# Side-chain changes in a minibinder for a *Neoarthrinium moseri* EthD domain-containing protein

Target sequence: MSKLERVLRLAGTYRRSENLSEKQFYEYISGRHGVECAKIHAKYGVLKYQMAFNTASMRALADSMRISYRMDDHDVEIEYYFKDAAALVALSADKDFQALHIECLPYVQINKSTATMTWIEVYVDNGELVNISSEGKSLQPSFEEQSSVEPALPVANYHDDAGNA

Starting binder, 86 residues: MKEEEKKKLMEIHIEWIEGFIKEAKEEYGISDEEAEELEKLLLQLANAINNDDPKAKEIRSELADKLAELYEKYGLNVMTMAAERR

In silico complex, binder last:
Amino acid sequence: MSKLERVLRLAGTYRRSENLSEKQFYEYISGRHGVECAKIHAKYGVLKYQMAFNTASMRALADSMRISYRMDDHDVEIEYYFKDAAALVALSADKDFQALHIECLPYVQINKSTATMTWIEVYVDNGELVNISSEGKSLQPSFEEQSSVEPALPVANYHDDAGNA
Amino acid sequence: MKEEEKKKLMEIHIEWIEGFIKEAKEEYGISDEEAEELEKLLLQLANAINNDDPKAKEIRSELADKLAELYEKYGLNVMTMAAERR
Repeated sequence: MSKLERVLRLAGTYRRSENLSEKQFYEYISGRHGVECAKIHAKYGVLKYQMAFNTASMRALADSMRISYRMDDHDVEIEYYFKDAAALVALSADKDFQALHIECLPYVQINKSTATMTWIEVYVDNGELVNISSEGKSLQPSFEEQSSVEPALPVANYHDDAGNA
Repeated sequence: MKEEEKKKLMEIHIEWIEGFIKEAKEEYGISDEEAEELEKLLLQLANAINNDDPKAKEIRSELADKLAELYEKYGLNVMTMAAERR
């Protein structure tokens, strides 16, 4: 039986610094910071790197739809997809990435940021059903396999708040 | 960017830099000389970014080299420093 290869997702939410407008934040984070970071991410084989800006106009749209869930008010969510934790560790140690990380910190209220690190399960990819058998059964792993942390992490000093900008 | 907005953004940079340097000295033990050099680079970068100065790329490259030296010598990893949590 072939096993699905797991994809590691790291996602962070960030709120802009109080003295920044949405436009100032977007222009730096999206057009300048994101471009430079993407080059480094590609060097380390990051599978996907994407930003989702939760603008005031987007929040207003959600309000007009009367969505019953509590809507988050962060300014951006940034997502990274890795083949494994070793790729994440290698990226985090890259000197150019660390310089870019420091550079962006004044733009965000890091104390109001959140992060999640998860194995992902994909069921639809680019409009196509994936990881589902011809009989309509899930090919995703058991909970025990899915929740396991098997790769040895070359840990030096990871902390709970290791979110990336 | 208006001059008033630039001043306020620069104040944010300075406050963050002061906290970062304090942590680097207290938690990682970098020398006063190393702290001064790192602080100077951070201030130069902040100023270049705030003024959309093309020299930001060169300054960032210098900062990256310095951070690599501090990482090798002290284990200083920006991604794990507590100052980020403020």

The site centres on a helical stretch of the target from Ser92 to Tyr107, where exposed hydrophobic residues lie among the charged Lys95 and Glu103. Beside it are a helix bearing Gln24, Tyr28 and Arg32, and a loop bearing Asn19. All four binder helices meet the site. Every structure and every effect on binding described here is a computational prediction, and none is measured.

## Trial 1. Positions 9 and 60

Provided p.Leu9Ile and p.Arg60Tyr are present, the binder's hold on the target is predicted to loosen greatly. The variant cannot be placed with confidence. In the starting design, binder Leu9 rests on target Tyr107, while binder Arg60 lies against target Leu100 and forms a salt bridge with Glu103. Tyrosine lacks the charge for that bridge, although the altered branching at position 9 may also matter.

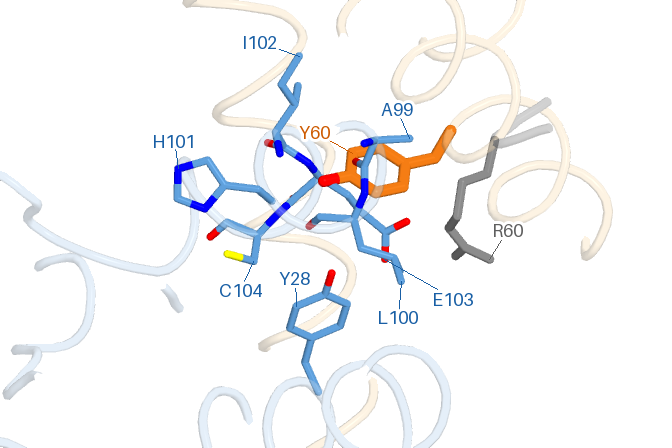
The p.Arg60Tyr change overlaid on the earlier pose near target Leu100 and Glu103, with the old side chain gray, the new one orange and target residues blue. These views use one predicted model apiece and draw its polar contacts as dashes; the discussion ignores those that don't recur across predictions.

## Trial 2. Positions 42, 45, 52 and 84

The variant assessed here carries p.Leu42Phe, p.Leu45Phe, p.Asp52Lys and p.Glu84Leu, and its predicted binding is on par with that of the running best. Both phenylalanines pack against target Ile102, and Phe45 keeps the contact with target Glu103. However, binder Lys52 forfeits the salt bridge to target Arg32, and Leu84 only grazes target Leu105 and Ile110. Gains and losses may cancel in the shifted pose, and the starting design is retained.

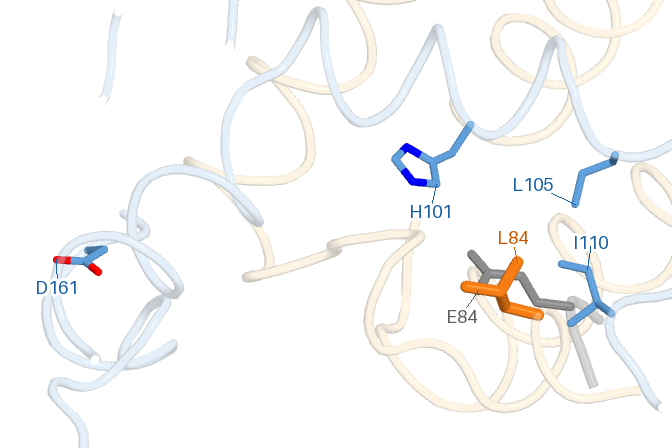
The p.Glu84Leu change beside target His101, Leu105 and Ile110.

## Trial 3. Positions 1, 45, 65 and 86

On this prediction, p.Met1Ser, p.Leu45Asn, p.Asp65Glu and p.Arg86Asn together would make binding weaker. No reliable pose emerges. The binder's terminal residues had little contact to lose, and Glu65 preserves the charge that paired with target Lys95. Replacing the leucine against target Glu103 with a polar amide is therefore a plausible, but unisolated, cause.

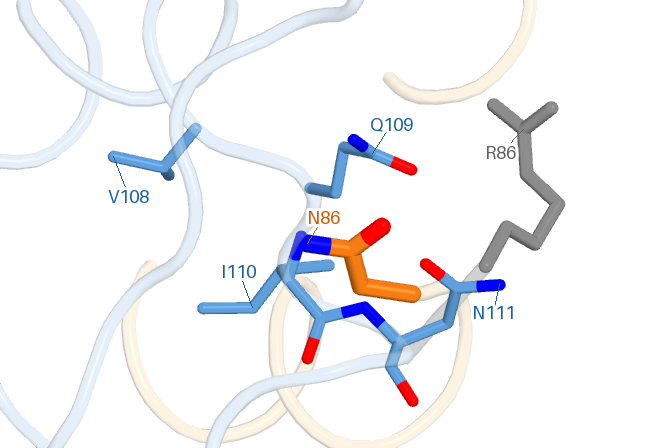
The p.Arg86Asn change overlaid on the earlier pose near target Ile110 and Asn111.

## Trial 4. Position 67

If p.Leu67Phe goes ahead, the running best is expected to be roughly matched. In the binder's third helix, Leu67 touches target Gln98, Ala99 and Ile102, whereas phenylalanine keeps only Ile102. The ring seems tolerated without advantage, so leucine stays.

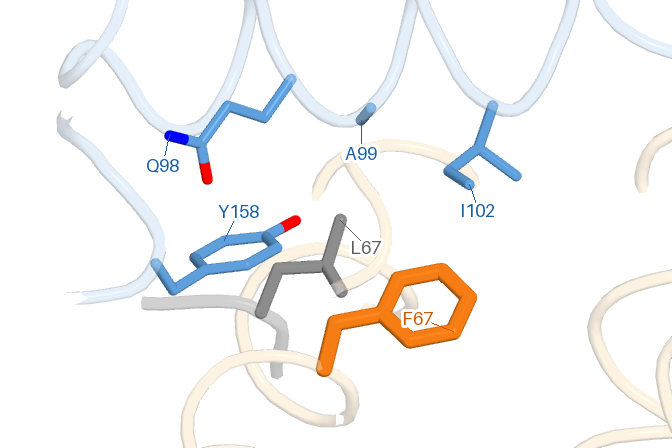
The p.Leu67Phe change beside target Gln98, Ala99 and Ile102.

## Trial 5. Position 1

Following p.Met1His, the binder is predicted to bind about as strongly as before. Neither side chain at its N-terminus makes lasting contact with the target, and the change is not kept.

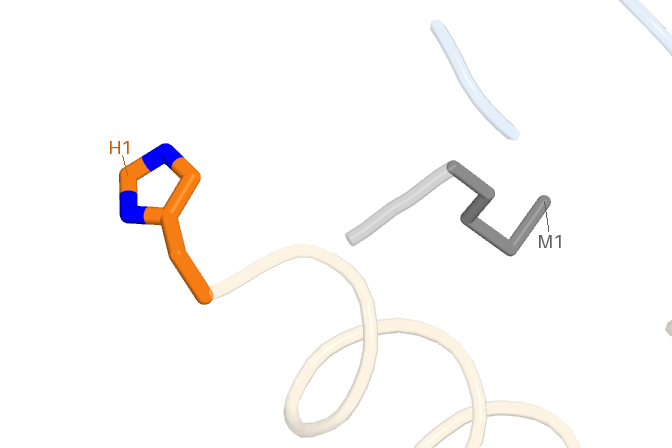
The p.Met1His change, with the old binder overlaid on the new pose and no target residue near enough to draw.

## Trial 6. Position 8

In the binder's first helix, p.Lys8Arg has an essentially neutral influence on predicted binding. Arginine keeps the charge but loses lysine's packing against target Asn19, which suggests that this contact is dispensable. The running best stands.

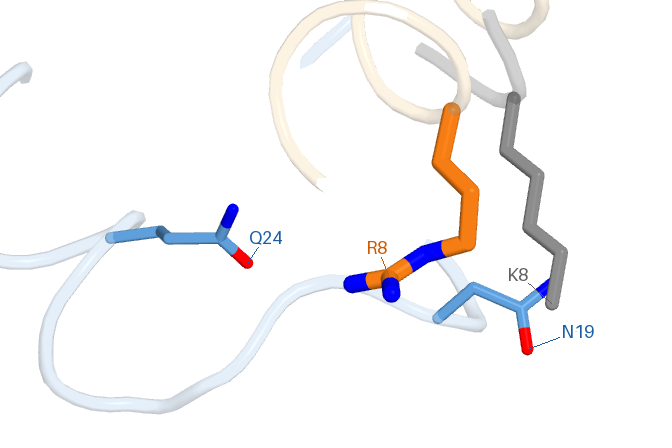
The p.Lys8Arg change near target Asn19 and Gln24.

## Trial 7. Position 12

With p.Ile12Phe present, the binder's modelled grip stays much the same. Either hydrophobic side chain rests on target Pro106, and the larger ring finds no additional partner. Isoleucine is retained.

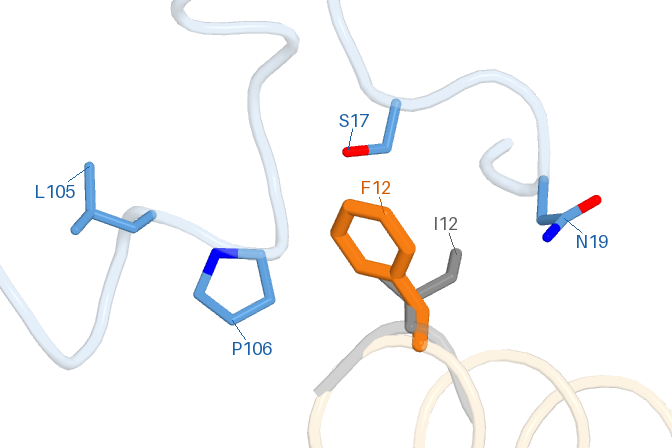
The p.Ile12Phe change near target Asn19, Leu105 and Pro106.

## Trial 8. Positions 65 and 77

Assessed next is the variant with p.Asp65Trp and p.Asn77Tyr, whose predicted binding is far stronger than that of the running best. Binder Trp65 packs against target Lys95 in place of a salt bridge, while Tyr77 gives up asparagine's hydrogen bond to target Gln98 and has no stable partner. An indole suits the long aliphatic stem of lysine, but the pose also shifts, and neither change can be credited alone. Both are carried forward.

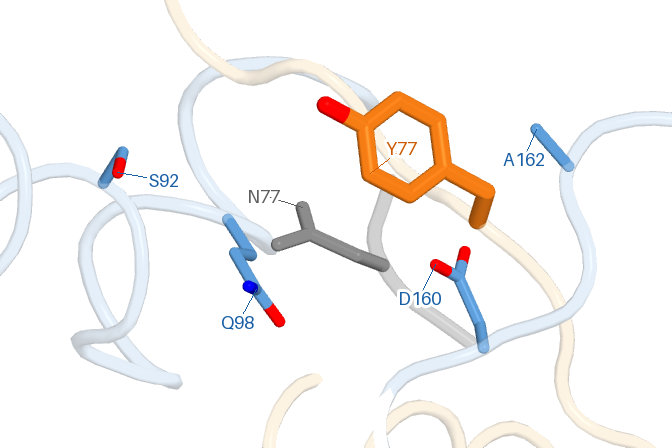
The p.Asn77Tyr change near target Ser92, Gln98 and Asp160.

## Trial 9. Positions 64, 76, 77 and 79

The prediction is that p.Ala64Phe, p.Leu76Ile, p.Tyr77Arg and p.Met79Gln would weaken binding. Binder position 64 leaves target Lys95 for Ala99, Ile102 and Glu103, and binder Arg77 pairs with target Asp160; Ile76 and Gln79 contribute little contact. As the pose moves, the first helix loses its packing on target Asn19 and Leu20 and its hydrogen bond to Tyr107. Binder Glu5 gains a bridge to target Lys23 but approaches the like-charged Glu27. The new contacts apparently fail to compensate, and the set is discarded.

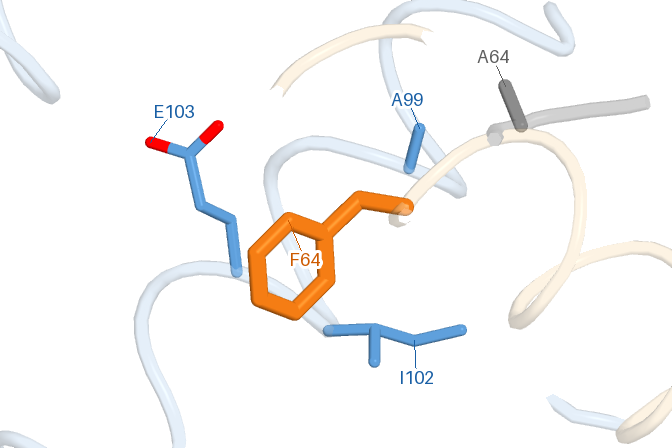
The p.Ala64Phe change beside target Ala99, Ile102 and Glu103, with the old binder overlaid on the new pose.

## Trial 10. Positions 9 and 29

If p.Leu9Ala and p.Gly29Ala go ahead, the running best is expected to remain much the better binder. The variant's placement is uncertain. Alanine may be too short to replace binder Leu9 against target Tyr107. Binder Gly29 has no steady target contact, but losing a loop glycine could strain the fold, so the cause is unresolved.

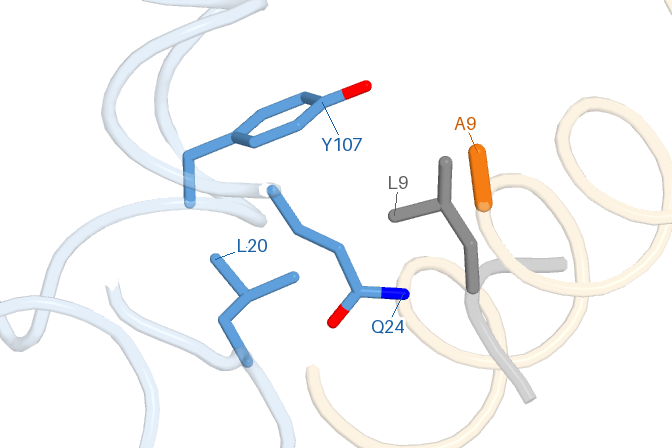
The p.Leu9Ala change near target Leu20, Gln24 and Tyr107.

## Trial 11. Position 45

Following p.Leu45Lys, predicted binding is far weaker, and no dependable pose is found. Lysine might seem a natural partner for target Glu103, yet binder Leu45 meets that residue through packing. With phenylalanine tolerated in trial 2 and asparagine unfavorable in trial 3, both among other changes, this second-helix position appears to need a hydrophobic side chain.

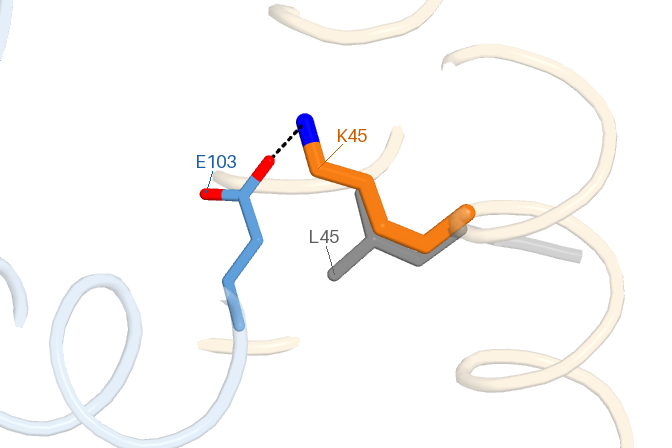
The p.Leu45Lys change beside target Glu103.

## Trial 12. Position 81

In the binder's fourth helix, p.Met81Ala favors predicted binding and is adopted. Neither residue steadily touches the target, so the effect is presumably indirect. The pose shifts, and binder Glu84 gains a hydrogen bond to target His101 and packing against Ile110.

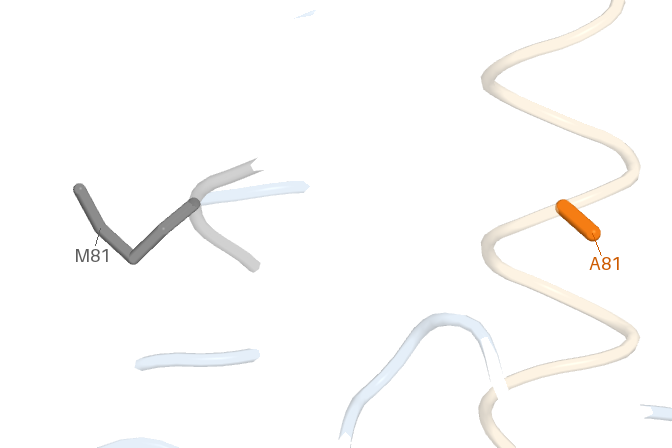
The p.Met81Ala change, with the old binder overlaid on the new pose and no target residue near enough to draw.

## Trial 13. Positions 75, 76, 79 and 80

Provided p.Gly75Asn, p.Leu76Phe, p.Met79Tyr and p.Thr80Asn are present, the binder's hold is predicted to tighten. Binder Met79 had no persistent contact in the running best, whereas Tyr79 packs against target Ser92, Gln98 and His101 and hydrogen-bonds to the Ser92 backbone. A ring bearing a hydroxyl suits this polar patch. The other new residues lack stable target partners.

In the shifted pose, binder Arg60 gains a salt bridge to target Glu36, binder Phe20 meets target Ile102, and binder Glu84 loses its hydrogen bond. Tyr79 is a likely contributor, though it is not tested alone, and all four changes are carried forward.

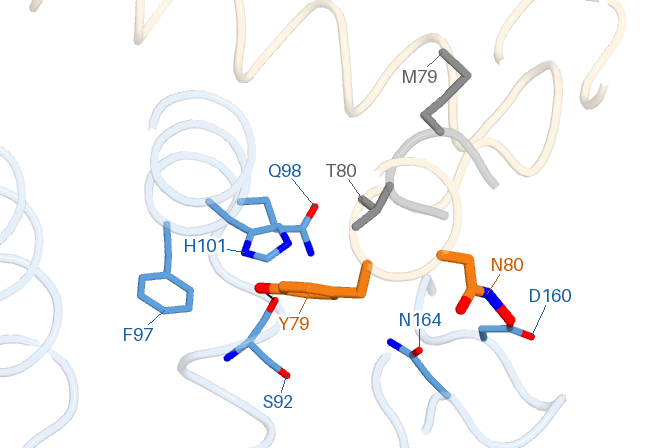
The p.Met79Tyr and p.Thr80Asn changes near target Ser92, Gln98 and His101, with the old binder overlaid on the new pose.

## Trial 14. Position 67

Here the p.Leu67Met variant is assessed, and its computed binding is far weaker than that of the running best. It has no trustworthy pose. Binder Leu67 covers target Ala99 and Ile102. Since phenylalanine is tolerated in the earlier background of trial 4, the slender, flexible methionine may fill this space less well than a branched or aromatic group.

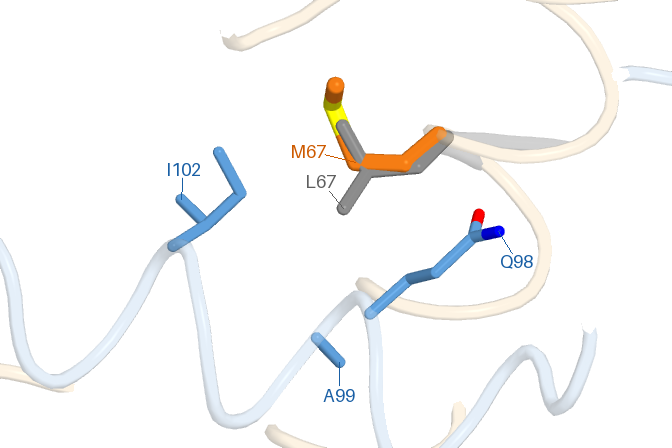
The p.Leu67Met change overlaid on the earlier pose near target Gln98, Ala99 and Ile102.

## Trial 15. Position 60

On this prediction, p.Arg60His would make binding much weaker, leaving the pose undetermined. Binder Arg60 bridges target Glu36 and Glu103 while lying against Leu100. Histidine is shorter and mostly uncharged, so it probably cannot serve both acids, a reading consistent with the tyrosine variant of trial 1.

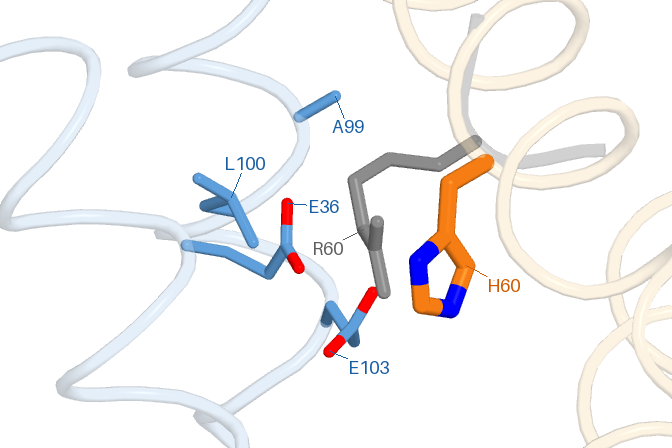
The p.Arg60His change overlaid on the earlier pose near target Glu36, Leu100 and Glu103.

## Trial 16. Positions 16, 60, 78 and 80

If p.Trp16Ile, p.Arg60His, p.Val78Ser and p.Asn80His go ahead, the running best is expected to stay far ahead. Again, the binder cannot be confidently positioned. The changes shrink binder Trp16, which spans target Ile102, Leu105 and Pro106, and make position 78 polar against target Gln98 and Ile102; binder Asn80 had no steady contact. Because p.Arg60His is very damaging alone, the cost of the others is unknown.

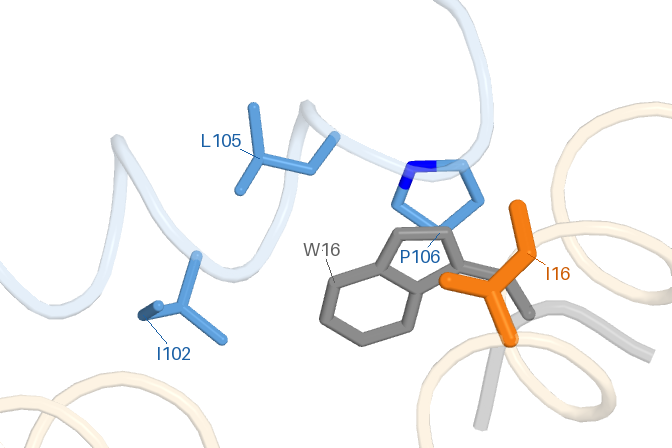
The p.Trp16Ile change overlaid on the earlier pose near target Ile102, Leu105 and Pro106.

## The resulting design and what the target favors

The best design overall is that of trial 13, which also carries the changes from trials 8 and 12. Its modelled interface is confident, and its predicted binding is far stronger than at the start.

Final binder: MKEEEKKKLMEIHIEWIEGFIKEAKEEYGISDEEAEELEKLLLQLANAINNDDPKAKEIRSELAWKLAELYEKYNFYVYNAAAERR

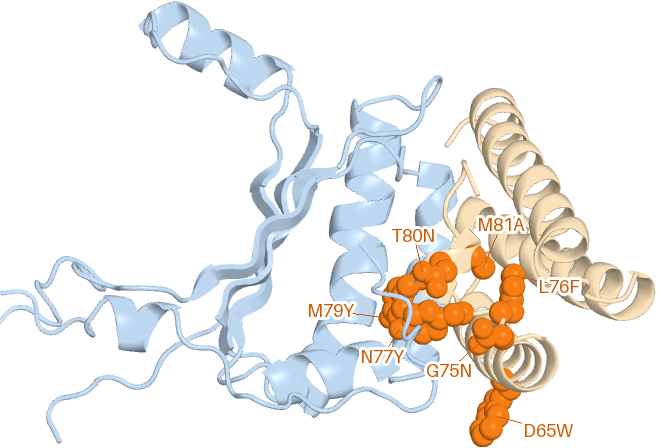
The whole final complex, with the target pale blue, the binder pale orange and side chains that differ from the start as orange spheres.

The predictions favor hydrophobic cover over target Ala99, Ile102, Leu105, Pro106 and Tyr107, supplied chiefly by binder Leu9, Trp16, Phe20, Leu63, Leu67 and Val78. Single changes give the clearest guidance: keep the long, cationic Arg60 between target Glu36 and Glu103, a nonpolar side chain at binder position 45, and leucine at 67. Alanine is preferred to methionine at binder position 81. Grouped changes further support binder Trp65 against target Lys95 and binder Tyr79 against target Ser92, Gln98 and His101.

In the binder, the predictions argue against lysine at 45, histidine at 60 and methionine at 67, and more tentatively against replacing Leu9. The changes tried at positions 1, 8 and 12 offer no predicted benefit.